Scientist: The target is a cystatin domain-containing protein from Limnohabitans sp. Rim8.

Target sequence: MACSPPAPSAPTAPSAPSETSTIQINGPVKTLAGGWTQADSFNEDVQEAARFAVQKQAVLTQSRLIYKDVLSAQTQIIAGLNFQLKVSVTEQDLPRYARVTVWRNLQNQYSLTQWDWTND

Starting nanobody, numbered sequentially along the chain: QVQLQESGGGLVQPGGSLRLSCAASGDGIILLDVGWYRQAPGHQRELVAVKYAFFGTKYTESVKGRFTISRDNARKMVYLQMNSLKPEDTAVYYCNAKIATYEEGEDWVLDYWGQGTQVTVSS

In silico complex, binder last:
């Protein structure tokens, strides 16, 4: 299970418990979280995170980035939602690809925590 | 403690519409999979609609095209828009959600149910 290097505001959030633990107490079944799982690239939450990442990166670098698509997506529950996405964009009319990490905290506020340009 | 509270049920004539709401209470919670189930007297509880976290939505066949599940993550709300209602839609409707919480440095996922809201479709 992968540890997310994620949101600066949650430095001690667990990266992942390796195995789900279930505790049955007078209520719903309780299961530990924290691992990375696959997500549908076309899912609206994934798409929203991707658009945020591209918009945020464009502002931070003052470049003309146009969001195109999400090629793959994973999510992790770690004091919020951590999205790790492969995105395709156009930078100055040329296609480029990036692996990005976006954290949506418990108050539904987004942070772009990683942007790595990739070749495919 | 996290609780789910349904509202919006009532009496409606065939062909009418209702919108059910489900409010999740609690600080620092994340709604994951959300769904609506229903139970008519003498029947088992059955799935109506489920919206999977980060994946698609499924509806039971008898409601496709008439019912729409939706959600508002910021307000921690789940909705069921019910159009073209029929007498066979009469049931108690229950909200269901898998909810992530963050307690004592750990993330937990729990499955919750509401208490139900009555929907009656009658001429």
């Amino acid at each position: 299970m992968a540890c997310s290097p994620p949101a600066p505001s949650a430095p001690t959030a667990p990266s992942a418990p390796s195995e789900t633990s279930t505790i049955q107490i007078n209520g719903p079944v309780k299961t530990l979280a924290g691992g990375w799982t696959q997500a549908d690239s076309f899912n609206e939450d994934v798409q929203e995170a991707a658009r945020f990442a591209v918009q945020k990166q464009a502002v931070l670098t003052q470049s003309r980035l146009i969001y195109k698509d999400v090629l793959s997506a994973q999510t992790q529950i770690i004091a919020g939602l951590n999205f790790q996405l492969k995105v395709s964009v156009t930078e100055q009319d040329l296609p480029r690809y990036a692996r990005v990490t976006v954290w949506r905290n418990l108050q539904n506020q987004y942070s772009l925590t990683q942007w790595d340009w990739t070749n495919d | 403690q996290v609780q789910l509270q349904e509202s919006g049920g009532g009496l409606v004539q065939p062909g009418g519409s209702l919108r059910l709401s489900c409010a999740a209470s609690g600080d620092g919670i994340i709604l994951l999979d959300v769904g609506w189930y229903r139970q008519a007297p003498g029947h088992q509880r059955e799935l109506v609609a489920v919206k999977y976290a980060f994946f698609g939505t499924k509806y039971t066949e008898s409601v496709k095209g008439r019912f729409t599940i939706s959600r508002d993550n910021a307000r921690k709300m789940v909705y069921l828009q019910m159009n073209s209602l029929k007498p066979e839609d009469t049931a108690v409707y229950y909200c269901n959600a898998k909810i992530a919480t963050y307690e004592e440095g750990e993330d937990w996922v729990l499955d919750y149910w509401g208490q139900g809201t009555q929907v009656t479709v009658s001429s």

Colleague: The structures and binding outcomes here are all predictions, with no measurements behind them.

Scientist: I'm curious whether F55H, in the binder's CDR2, leaves the target bound more firmly than the starting design does.

Colleague: Yes, more firmly in the prediction, so it becomes the incumbent. F55 rests against target Q38, A39 and D40. Histidine still lies against A39 and D40, and adds hydrogen bonds to D40 and the Q38 backbone. A polar ring seems to suit this polar patch.

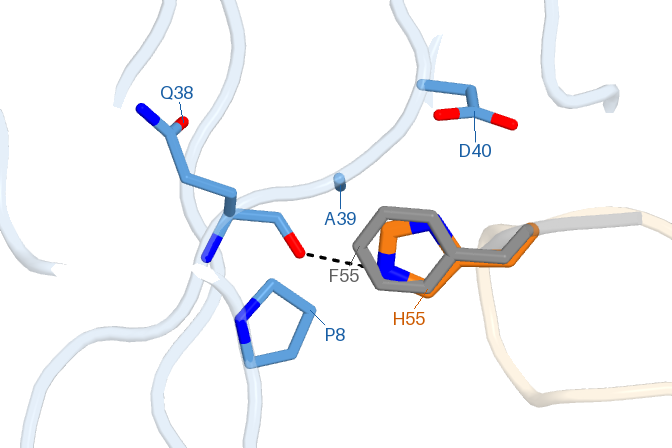
F55H beside target Q38, A39 and D40, with the old side chain gray, the new one orange and target residues blue. Dashes in these pictures mark polar contacts in a single prediction; the text goes by what most predictions agree on, which may be fewer bonds.

Scientist: Say what A53G in CDR2, together with L110D in CDR3, does to the interaction.

Colleague: The pair tightens the predicted interaction, and both changes carry forward. A53 has no lasting contact, whereas G53 grazes target N43 and D45. L110 lies against target P28 and K30, while D110 meets V29 and K30, placing an acid near the lysine. Binder R71 gains a salt bridge to target D45, and binder K51 regains one to target E44. Neither change can be credited separately.

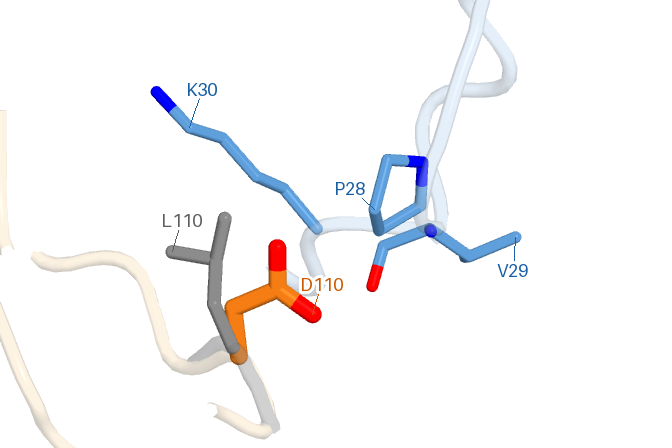
L110D beside target P28, V29 and K30.

Scientist: If the binder carried Y102R in CDR3, would its binding get stronger?

Colleague: Yes, it is predicted to, and this variant becomes the incumbent. Tyrosine contacts target A79 and L106, while arginine keeps only A79. The binder shifts, and its F54 leaves target N43. These lost contacts don't explain the gain.

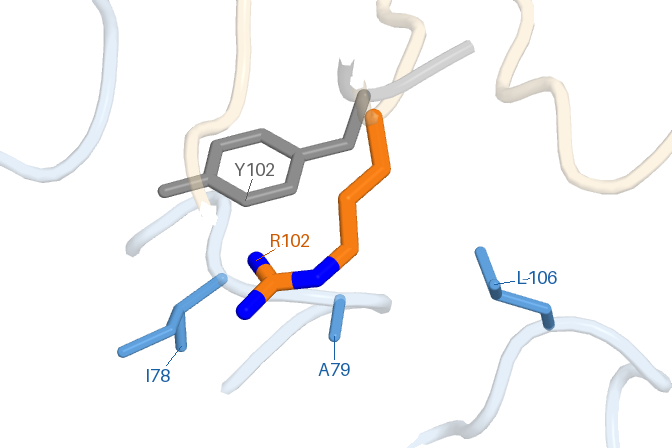
Y102R beside target I78, A79 and L106.

Scientist: Does the L32I variant, changed in the binder's CDR1, bind more tightly than the incumbent?

Colleague: No, predicted binding is far weaker. Either side chain touches target I77, but isoleucine branches closer to the backbone, which may be why the binder repositions. Its F54 meets target N43 again and its R71 loses the bridge to target D45. Backbone hydrogen bonds from binder H55 to target N43 and from binder V109 to target T31 also go.

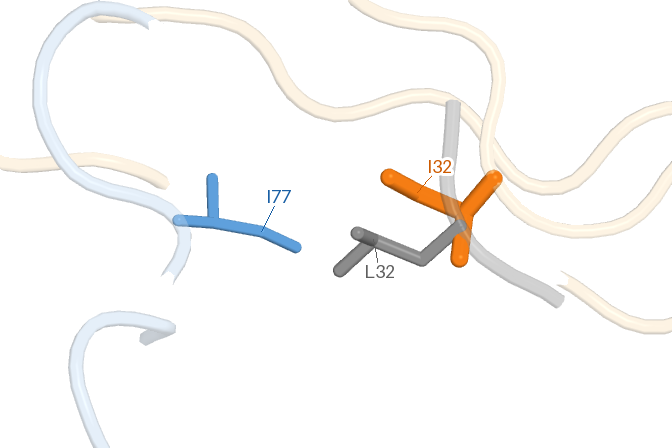
L32I beside target I77.

Scientist: I'd like to know whether D110P in CDR3 leaves the target bound more firmly.

Colleague: No, far less firmly, as modelled. In the incumbent, D110 sits against target P28 and K30; with proline, the binder cannot be placed reliably. Proline removes the charge and constrains the backbone, and either could matter.

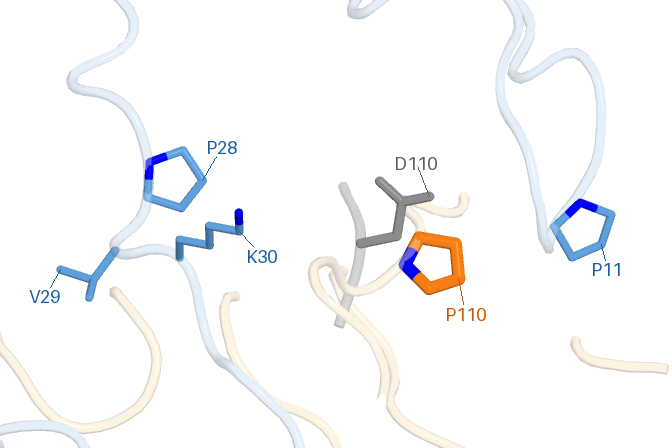
D110P beside target P28, V29 and K30.

Scientist: Tell me what Y112P, further along CDR3, does to the interaction.

Colleague: It greatly loosens the computed interaction. Neither residue keeps a contact with the target, yet the binder moves. Its F54 touches target N43, while its H55 and V109 lose backbone hydrogen bonds to target N43 and T31, respectively. Proline may act indirectly by reshaping the loop.

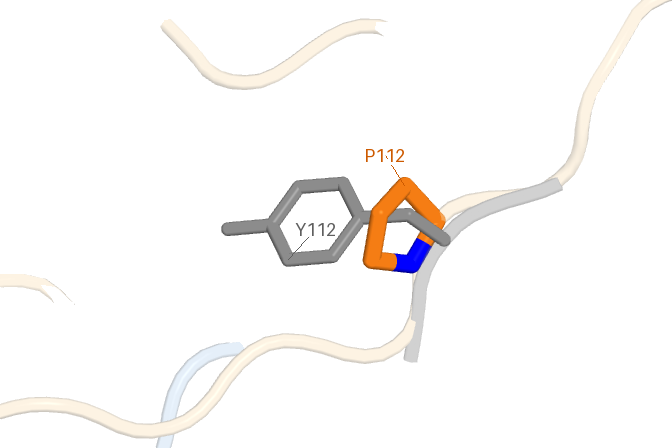
Y112P, with no target residue near enough to be drawn.

Scientist: If the binder carried D33Q in CDR1 and V109I in CDR3, would binding get stronger?

Colleague: No, it is expected to weaken sharply. Binder position 33 has no stable target contact either way. I109 keeps valine's backbone pairing with target T31 and adds packing against A33 and I77, but loses a further hydrogen bond to T31. As the binder shifts, its F54 trades target F83 for N43, and its H55 loses the bond to N43. The blame can't be divided between the changes.

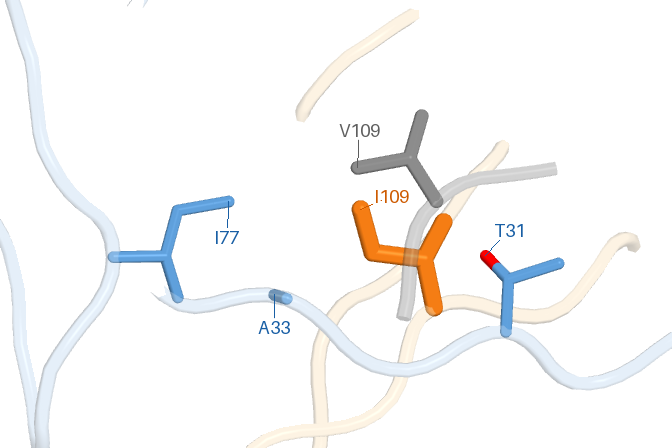
V109I beside target T31, A33 and I77.

Scientist: Does the variant with F54H in CDR2 and E106F in CDR3 bind more tightly than the incumbent?

Colleague: No, modelled binding is much weaker, with no dependable bound arrangement. In the incumbent, F54 nestles among target A39, D45, T75, L81 and F83 and pairs its backbone with D40, while binder E106 touches target L32. Histidine may be too polar for that partly hydrophobic pocket, but E106F could also be responsible.

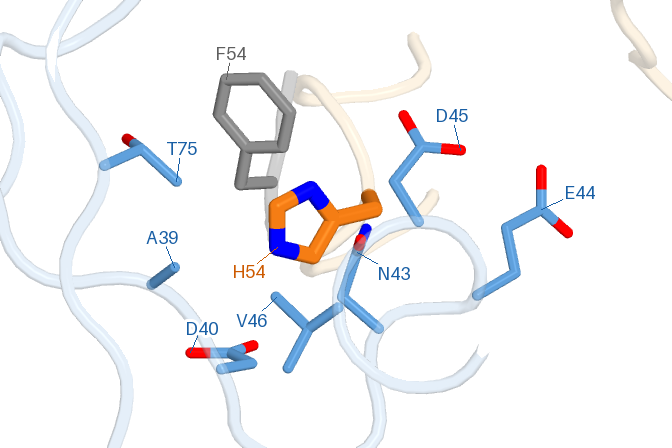
F54H, overlaid on the incumbent's pose, beside target A39, D40, D45 and T75.

Scientist: I'm curious whether D33E alone, in CDR1, gives a firmer hold on the target.

Colleague: No, the predicted hold is less firm. Neither acid steadily touches the target, but the binder settles differently, its F54 reaching target N43 and its V109 losing a hydrogen bond to target T31. With charge preserved, the extra length may disturb the binder's own structure.

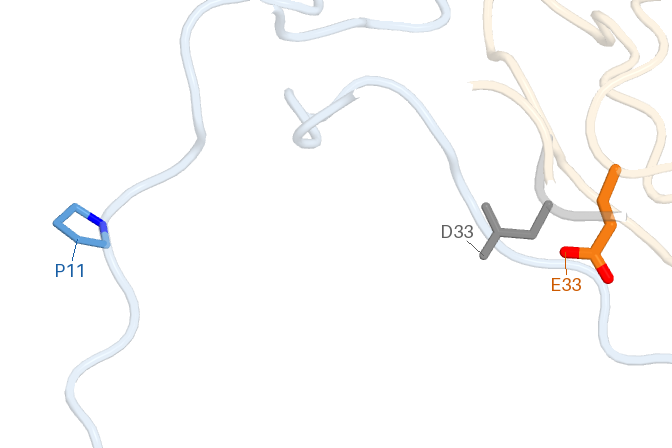
D33E with target P11.

Scientist: Say what D33S in CDR1 plus D107F in CDR3 does to the interaction.

Colleague: It loosens the predicted interaction severely, leaving the binder's placement uncertain. Binder D33 has no regular target partner, but D107 pairs backbones with target A33, lies against I77 and I78, and hydrogen-bonds to the A79 backbone. Phenylalanine's side chain cannot make such a bond, though D33S may contribute to the loss.

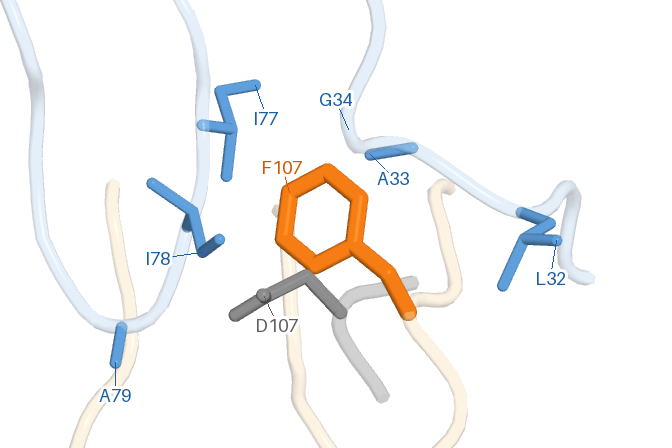
D107F, overlaid on the incumbent's pose, beside target A33, I77, I78 and A79.

Scientist: If CDR3 carried V109W, would binding get stronger?

Colleague: No, computed binding drops steeply, and no trustworthy complex emerges. Binder V109 holds target T31 through backbone hydrogen bonds. Tryptophan may be too bulky to let the chains lie that close.

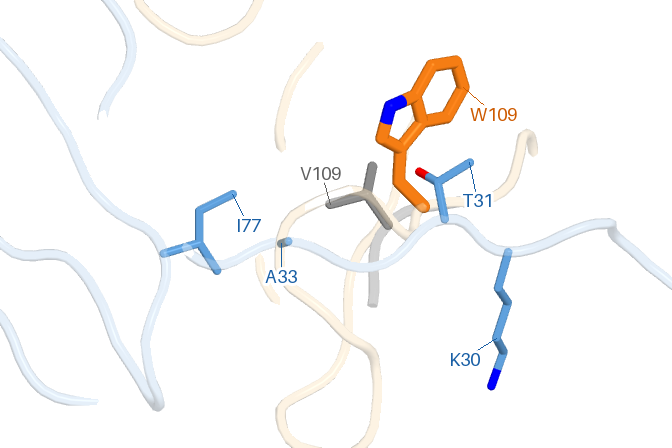
V109W, overlaid on the incumbent's pose, beside target K30, T31, A33 and I77.

Scientist: Does the binder's D107I variant bind more tightly than the incumbent?

Colleague: No, binding is predicted to be far weaker, and the new contacts are uncertain. Isoleucine might seem a match for target I77 and I78, but it lacks aspartate's polar group. That suggests the hydrogen bond to the target's A79 backbone matters more than added hydrophobic surface.

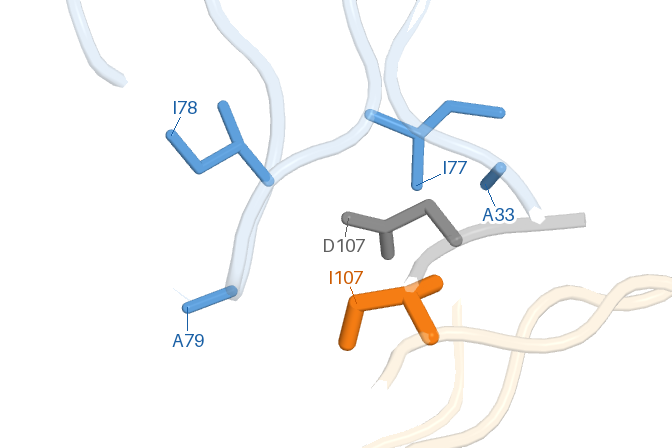
D107I beside target A33, I77, I78 and A79.

Scientist: I wonder whether V109P in CDR3 leaves the target bound more firmly.

Colleague: No, much less firmly by prediction, with no clear binding position. Proline lacks the backbone amide hydrogen that valine can donate, so it probably disrupts the pairing with target T31.

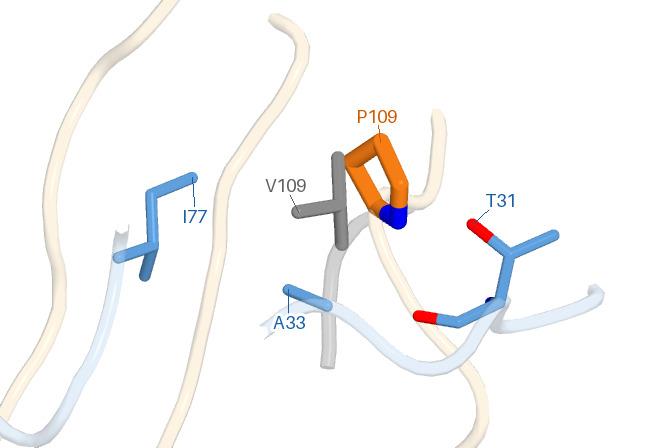
V109P, overlaid on the incumbent's pose, beside target T31, A33 and I77.

Scientist: Tell me what H55F, restoring the original CDR2 residue, does to the interaction.

Colleague: It greatly loosens the modelled interaction. Phenylalanine covers target Q38, A39 and D40, but histidine's hydrogen bonds to Q38, D40 and N43 disappear. The binder also moves, its F54 leaving target F83 for N43. Packing alone appears to be a poor substitute for those bonds.

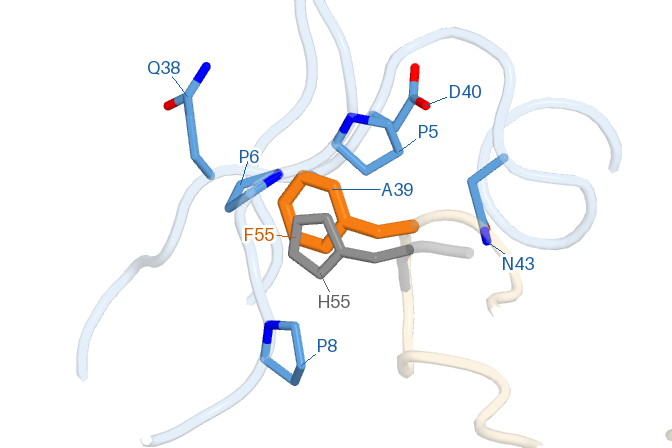
H55F beside target Q38, A39, D40 and N43.

Scientist: If the binder carried F54Y next door, would binding get stronger?

Colleague: No, it is expected to weaken greatly, and the binder finds no convincing fit. Tyrosine adds only a hydroxyl, so the pocket that holds F54, lined by target residues including T75, L81 and F83, may lack the room or a hydrogen-bond partner for it.

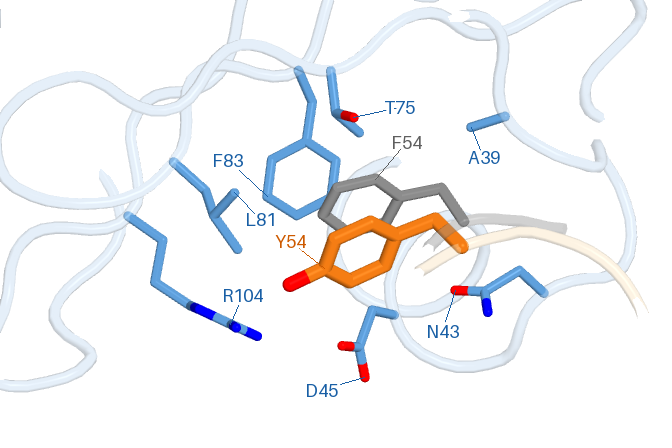
F54Y beside target A39, D45, T75, L81 and F83.

Scientist: Does the binder's H55S variant bind more tightly than the incumbent?

Colleague: No, predicted binding is weaker. Serine only brushes target D40 and N43, giving up histidine's packing and hydrogen bonds. The binder shifts, its F54 exchanges target F83 for N43, and its V109 loses a hydrogen bond to target T31. Serine is polar but probably too short.

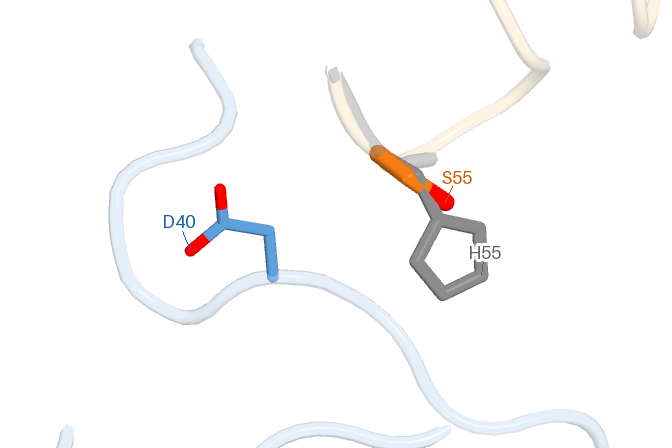
H55S beside target D40.

Scientist: Which design comes out best overall?

Colleague: The one carrying A53G, F55H, Y102R and L110D. It is predicted to bind far better than the start, with a confidently modelled interface.

Final sequence: QVQLQESGGGLVQPGGSLRLSCAASGDGIILLDVGWYRQAPGHQRELVAVKYGFHGTKYTESVKGRFTISRDNARKMVYLQMNSLKPEDTAVYYCNAKIATREEGEDWVDDYWGQGTQVTVSS

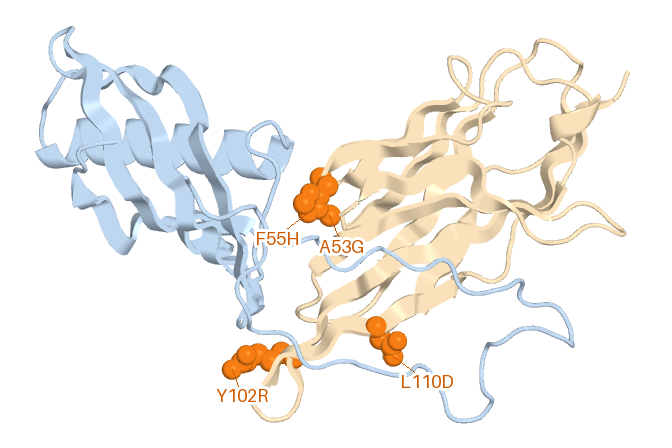
The final complex, with the target pale blue, the binder pale orange and the side chains changed from the start as orange spheres.

Scientist: So what does this target want from a binder?

Colleague: In CDR2, the predictions favor phenylalanine at 54, against target L81 and F83, and a hydrogen-bonding histidine ring at 55, beside target Q38 and D40. Nearby, the binder's positive K51 and R71 meet target E44 and D45.

In CDR3, they favor aspartate at 107 and a compact valine at 109, whose backbones pair with target A33 and T31. Arginine is preferred to tyrosine at 102 for unclear reasons, and aspartate at 110 is favored jointly with glycine at 53. In CDR1, they favor leucine at 32, against target I77, and aspartate at 33, even without a steady target contact.

They argue against proline at binder 109, 110 or 112, hydrophobic replacements at 107, a bulky ring at 109, and an added hydroxyl at 54.